# A helical minibinder against a Nitrospirota response regulator domain

The starting design is a 63-residue minibinder that lays its fourth helix across a response regulatory domain-containing protein from Nitrospirota, with its second helix alongside.

Target sequence: MSPVTNGKGAVLLIVEDDREMRSLLCDEFCGMGYQLREARDGDEAFLSVLQSVPDAILTDLRMPAGGDDYVSRLRTVAPQCPIVVMTAFGDARLKAQVLKAGANAYFDKPVHIAELKNCVQQLLNHGPGAEGR

Starting binder: DALAILRKYFSDERLEYIFKYNPDMTPEELVEKFEKYKDDPEKFKDILADEIMAYLQARKYLQ

Computed backbone of the complex, before any changes:
Amino acid sequence: MSPVTNGKGAVLLIVEDDREMRSLLCDEFCGMGYQLREARDGDEAFLSVLQSVPDAILTDLRMPAGGDDYVSRLRTVAPQCPIVVMTAFGDARLKAQVLKAGANAYFDKPVHIAELKNCVQQLLNHGPGAEGR
Amino acid sequence: DALAILRKYFSDERLEYIFKYNPDMTPEELVEKFEKYKDDPEKFKDILADEIMAYLQARKYLQ
Repeated sequence: MSPVTNGKGAVLLIVEDDREMRSLLCDEFCGMGYQLREARDGDEAFLSVLQSVPDAILTDLRMPAGGDDYVSRLRTVAPQCPIVVMTAFGDARLKAQVLKAGANAYFDKPVHIAELKNCVQQLLNHGPGAEGR
Repeated sequence: DALAILRKYFSDERLEYIFKYNPDMTPEELVEKFEKYKDDPEKFKDILADEIMAYLQARKYLQ
């Protein structure tokens, strides 16, 4: 099955403080059929999720309010929402910490857009809830 | 023309802003670097997006 244009209106929250990077990511996922919601930092992301849980979250960590407890705060208010993390200058400790906090996937920047697209699509098709989460 | 090729995949506004802030990345160099993929539009777009994201990422962490 092709993952292209299979988003079918699912809401993807994209959290990235760089306007141009955020805009590029939004265009790429919009082309797959996702409805995009944007946030510029961890506080905006948290408030957005509190108001309405998206179908998935794609988030950076190297941004304001993207610190150590950010992913766990998202997981607390969105127990079953897929969370995909991408970050620069990460290491094995950060990766383990982020996955333990509740992220479903972790990518080191620079990322390959095809891998991000496939990962988000796969999580939405199977969902943490579909796997018993 | 390189810009014309890139406009098939990216908006004019995004292209202008990207190249304004990344003077070492020109449309010609970007297209030429990945020219072998031009006949596979999905892969070409993804590889162009990957390269642009890499440059945007480097810019974000400059002092």

Binder I52, M53 and L56 cover a hydrophobic patch formed by target M21, L24 and I113. Toward the end of helix 4, binder R59 and K60 meet acidic side chains, while on helix 2, binder R14 reaches target S23 and D27.

All structures and outcomes here come from computed predictions, with no affinity measured. Each variant is compared with the parent sequence, the best design up to that point. Replacements always refer to the binder.

## The C-terminal end of helix 4

With Q57R and K60R, the modelled interface deteriorates sharply, and no reliable pose emerges. In the parent, binder Q57 hydrogen-bonds to target K109, and binder K60 forms salt bridges with target E16, D17 and D60. Arginine at 57 may be repelled by that lysine, while arginine at 60 may fit the acidic cluster poorly.

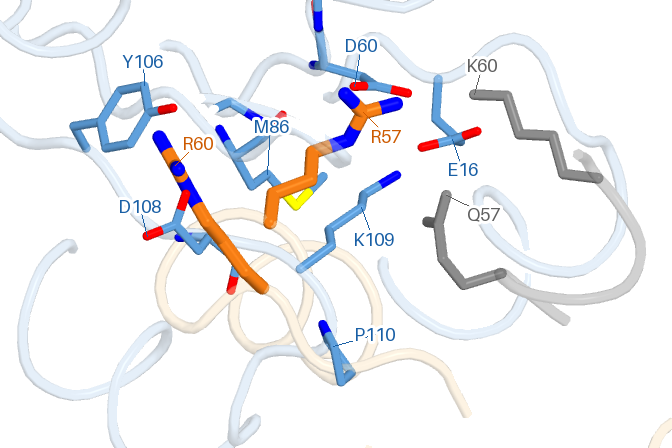
Q57R and K60R overlaid on the parent's pose near target E16, D60 and K109, with old side chains gray, new ones orange and target residues blue. Here and below, any dashes link polar atoms that lie close in one sampled model; some don't hold up in repeat predictions, and the text doesn't count them.

The variant carrying I52K, Q57F and Y61L is a poorer predicted binder, and its placement is uncertain. Binder I52 normally rests on target L24, an unwelcoming site for a charge. The other replacements remove the amide that bonds to target K109 and the ring lying against target R62, A88 and F89.

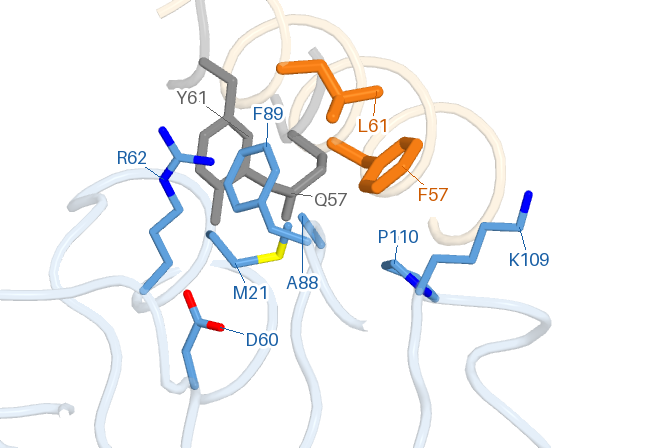
Q57F and Y61L near target R62, F89 and K109.

Y17F, E42K and Y61R leave computed binding about level. Binder F17 loses the tyrosine's contact with target E20, position 42 stays off the interface, and R61 touches only target A88. Binder R14 also loses its salt bridge, but binder A49 and Q57 gain contacts with target I113 and M21, respectively, perhaps compensating. The parent is kept.

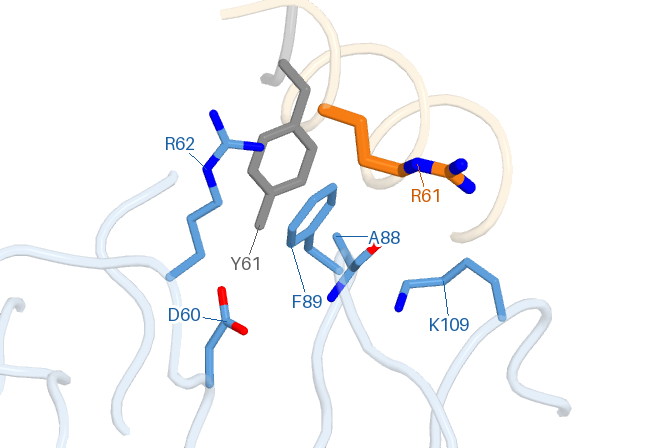
Y61R beside target R62, A88 and F89.

## Polar contacts around the hydrophobic patch

Together, R14Q, K45E and Y61K are predicted to impair binding severely. The complex cannot be modelled with confidence, but the parent suggests a cause: binder R14 and K45 pair with target D27 and E28, respectively. Glutamine removes one positive charge, and glutamate reverses the other.

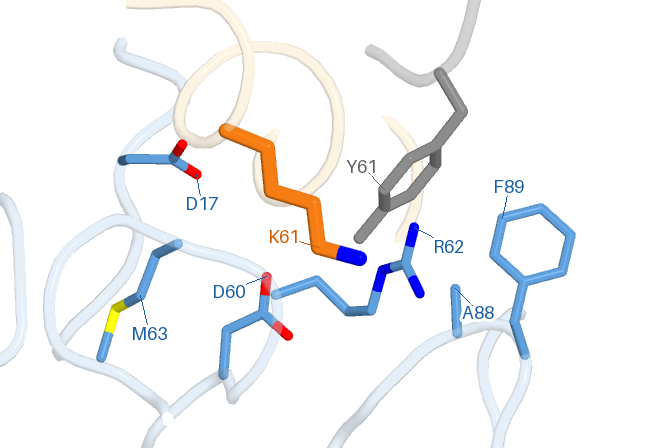
Y61K superposed on the parent's pose near target R62, A88 and F89.

Computed binding goes down steeply with E42R, D46G and R59H, leaving the pose unresolved. Glycine cannot reproduce binder D46's salt bridge with target K117 and may loosen the helix. Histidine, short and mostly neutral, is an unlikely substitute for binder R59 against target D18 and E20.

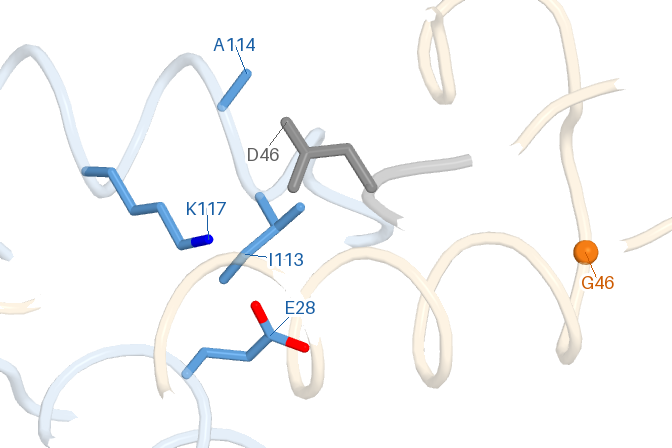
D46G placed in the parent's pose near target E28, I113 and K117.

For D46S, D50E and M53A, the predicted effect is strongly negative, with no dependable binding arrangement. In the parent, binder M53 spans target M21, L24 and I113, so alanine probably leaves a hollow. Binder D50 hydrogen-bonds to target H112 and the backbone of I113, a geometry that the longer glutamate may miss.

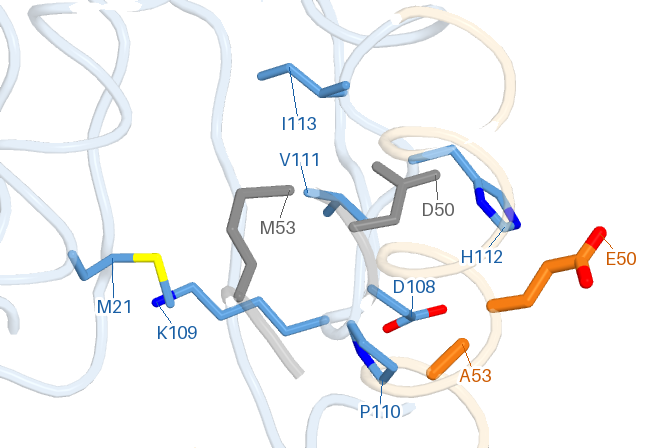
M53A and D50E overlaid on the parent's pose near target M21, H112 and I113.

D50H, L56A and Y61F make a much poorer predicted binder, whose position on the target is unclear. Histidine replaces the compact carboxylate that accepts a backbone hydrogen bond, and alanine trims the side chain covering target E20 and M21. Either could matter, as could the lost tyrosine hydroxyl.

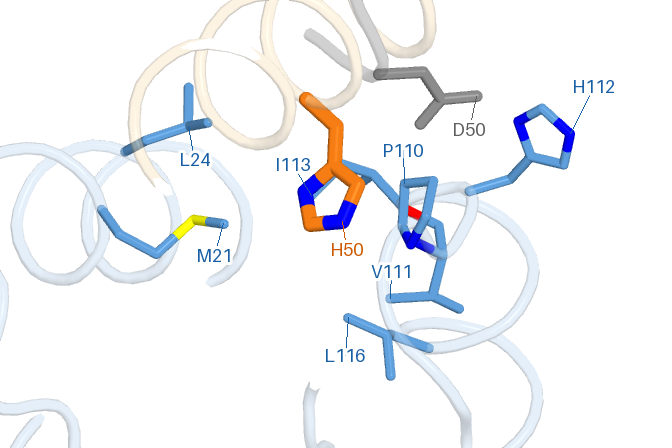
D50H near target V111, H112 and I113.

The modelled interface deteriorates greatly with R14Q, D46W and D50S, and no trustworthy pose remains. These replacements strip the charges facing target D27, K117 and H112. Tryptophan may also crowd target I113.

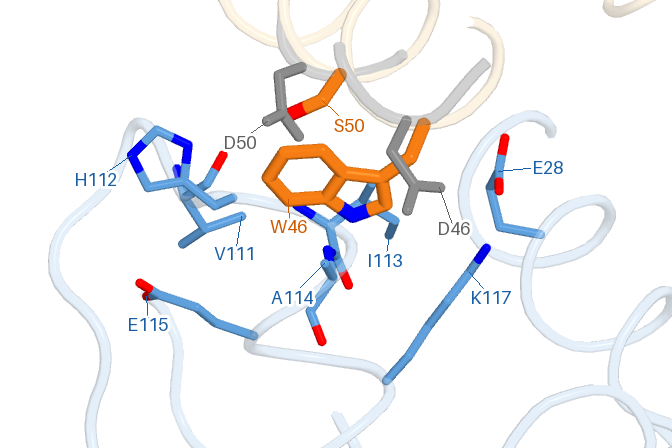
D46W and D50S laid onto the parent's pose near target H112, I113 and K117.

## Packing around target E20, M21 and L24

L56I and Q57Y are predicted to improve binding. Binder I56 keeps the leucine's contacts with target E20 and M21. Binder Y57 gives up the hydrogen bond to target K109 but lies against both K109 and P110, whose hydrocarbon portions plausibly suit an aromatic ring. Binder Y21 also gains a hydrogen bond to target E20. Both replacements enter the parent sequence.

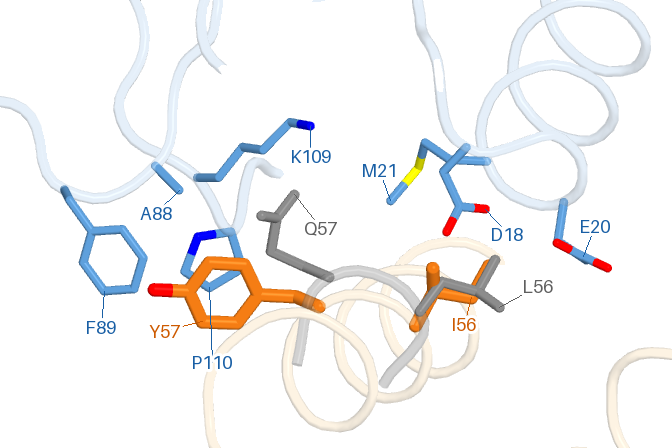
Q57Y and L56I near target E20, M21, K109 and P110.

With S11T, Y17L and D40N, computed binding goes up substantially, and all three are carried forward. Binder L17 still touches target E20, T11 grazes target D27, and N40 stays away from the interface. Binder R14 gains a salt bridge with target E28, and binder K20 now meets target E20. Helix 2 may be settling more favorably, though no single replacement can be credited.

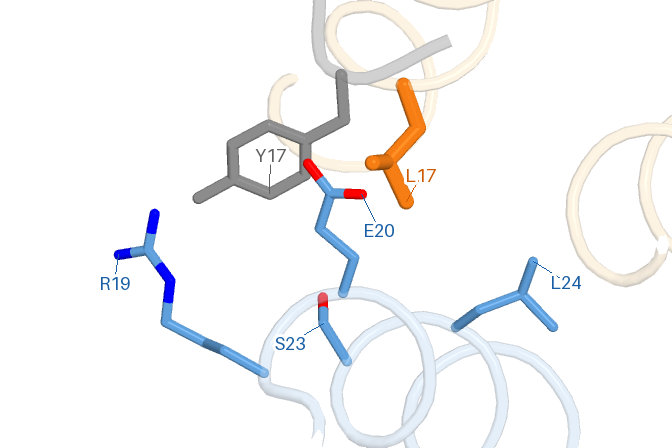
Y17L beside target E20, S23 and L24.

The pair I52F and I56L has a large negative predicted effect. Both positions keep their partners, target L24 for 52 and target E20 and M21 for 56. However, binder R14 loses its hydrogen bond to the backbone of target L24, and binder E13 its bond to target S23. The bulkier phenylalanine may displace helix 2.

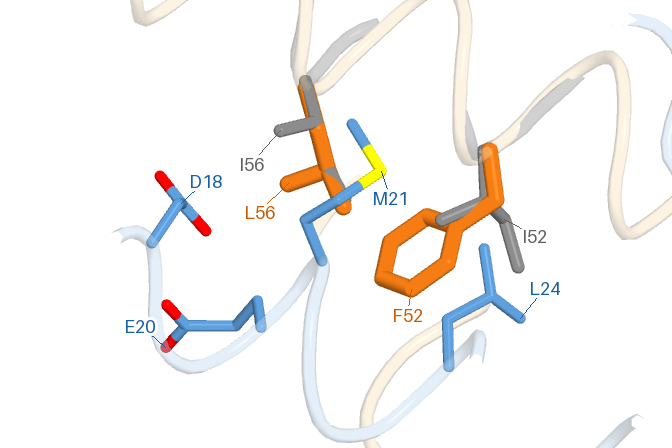
I56L and I52F near target E20, M21 and L24.

## The acidic patches and the H112 loop

R14S, L17I and K60V send computed binding far down, and the binder has no well-defined placement. Serine and valine cannot supply the parent's salt bridges to target D27 and E28 or to target E16, D17 and D60. Those losses seem likelier causes than the modest change of shape at binder position 17.

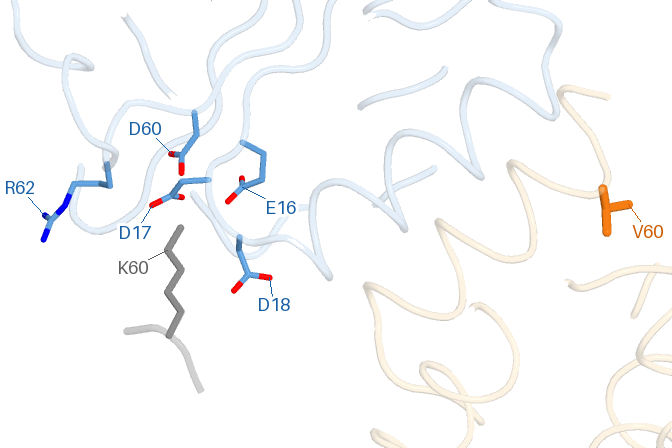
K60V superposed on the parent's pose near target E16, D17 and D60.

The variant with D50L, I52L and Y61K is a far poorer predicted binder. Binder L50 touches target P110, V111 and H112 but cannot make the aspartate's hydrogen bonds, and binder D46 loses target I113 and K117. Binder L52 still meets target L24, while K61 retains only target F89. The added nonpolar contact apparently cannot offset these losses.

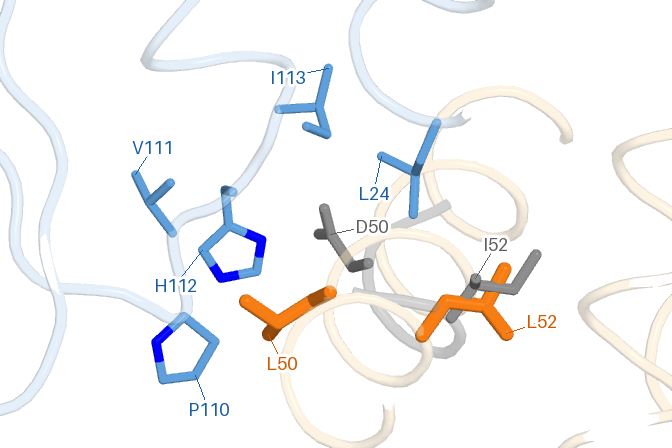
D50L and I52L near target L24, H112 and I113.

R14N, D46T and K60M are predicted to impair binding heavily, with no convincing pose. Each removes a side chain that forms a salt bridge in the parent. Methionine approaches lysine in length but lacks the charge that suits target E16, D17 and D60.

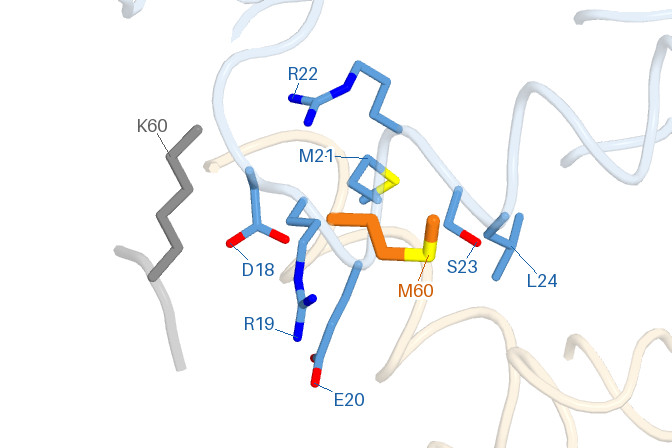
K60M overlaid on the parent's pose, with target D18, E20 and M21 among the residues drawn.

Under R14G, A49S and D50E, the modelled interface deteriorates markedly and the docking is uncertain. Glycine deletes the side chain reaching target D27 and E28, and serine puts a hydroxyl against target I113. Glutamate preserves the charge at binder position 50, but perhaps not the spacing its hydrogen bonds need.

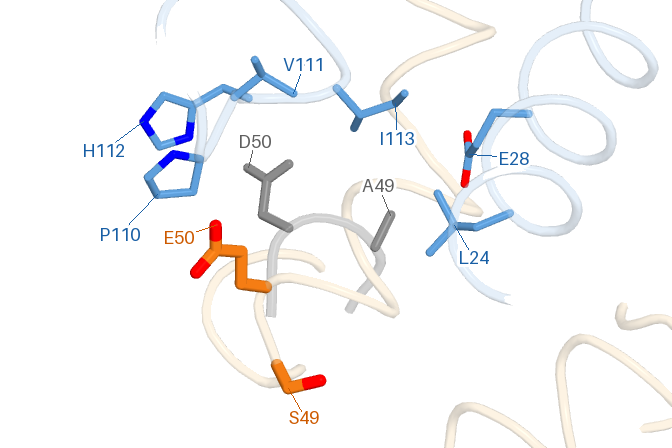
D50E and A49S placed in the parent's pose near target H112 and I113.

## The rim and the K109 loop

The modelled interface improves with E13A, F34L and E42Q, which join the parent sequence. Binder A13 only brushes target S23, where glutamate made a hydrogen bond. Binder L34 is off the interface, Q42 skims target K117, and Y57 gains target A88. These contacts do not readily explain the gain, though shedding negative charge may help near an acidic surface.

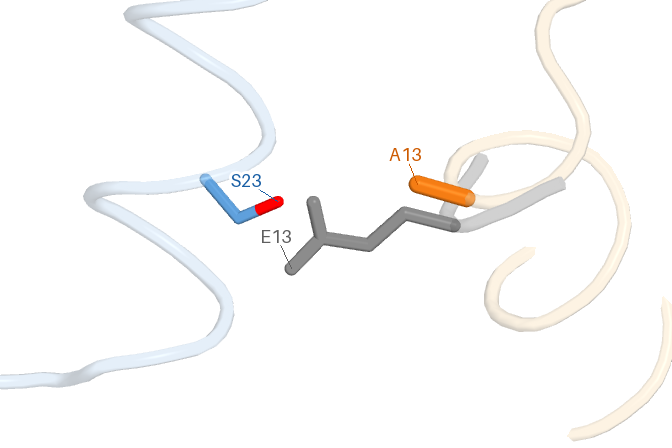
E13A beside target S23.

Combining I56A, Y57I and K60S gives a strongly negative predicted effect. Binder A56 only skims target D18 and M21. Binder I57 keeps target K109 and P110 but trades A88 for M21. Binder S60 hydrogen-bonds to target R62, probably a poor exchange for the lysine's salt bridges.

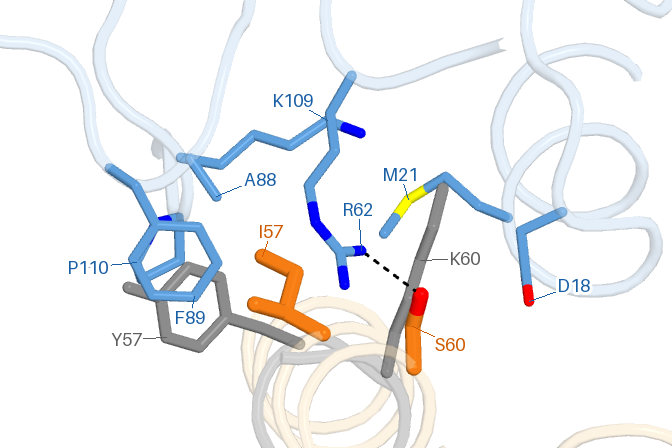
Y57I and K60S near target M21, R62, K109 and P110.

Computed binding goes down with T11S and Y57E. Binder S11 loses the threonine's hydrogen bond to target D27. Binder E57 forms a salt bridge with target K109, but gives up target A88 and P110 and sits near the like charges of target E16 and D60. An attractive ion pair may thus be outweighed by its surroundings.

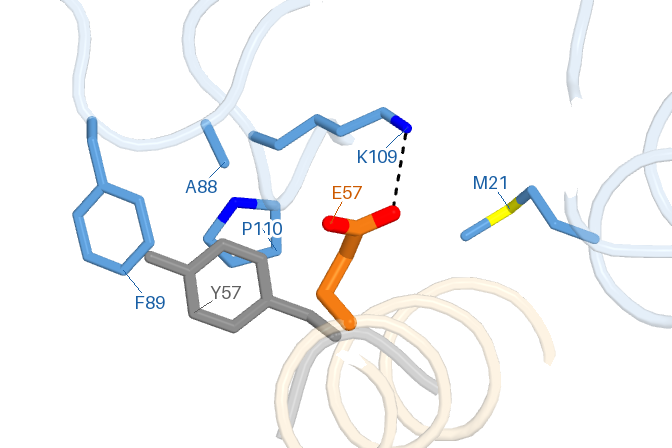
Y57E near target A88, K109 and P110.

## What the target wants from a binder

The best design carries S11T, E13A, Y17L, F34L, D40N, E42Q, L56I and Q57Y. It is a much better predicted binder than the start, with a confidently modelled interface.

Final binder: DALAILRKYFTDARLELIFKYNPDMTPEELVEKLEKYKDNPQKFKDILADEIMAYIYARKYLQ

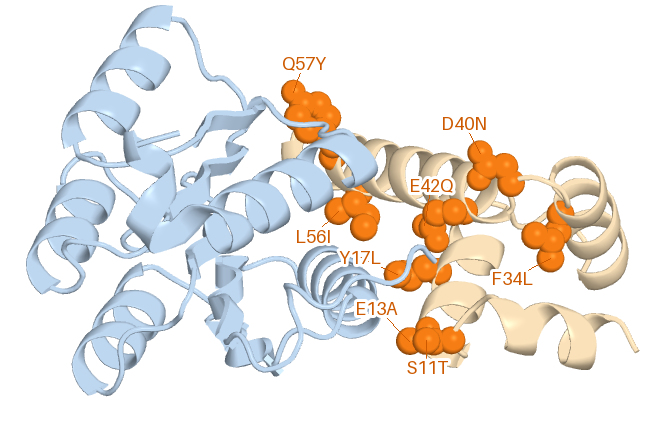
The whole final complex, with the target pale blue, the binder pale orange and side chains that differ from the start as orange spheres.

Because replacements always come in groups, preferences at single positions are inferences. The predictions favor a hydrophobic center of binder A49, I52, M53 and I56 over target M21, L24 and I113. Beside it, they favor tyrosine at binder position 57 against target A88, K109 and P110. Binder Y61 covers target R62 and F89, although one variant tolerates arginine there.

Around this center, the predictions favor arginine at binder position 14 for target D27 and E28, arginine at 59 for target D18 and E20, and lysine at 60 for target E16, D17 and D60. A short carboxylate at binder position 50 suits target H112 and the I113 backbone. Binder T11, L17, K20 and Y21 complete the rim along target D27 and E20.

The predictions argue against shrinking the central side chains, putting bulk or charge at binder position 52, or placing an acid at 57. Every variant that replaces binder R14, D46, D50 or K60 is a far poorer predicted binder, even when the replacement keeps the charge.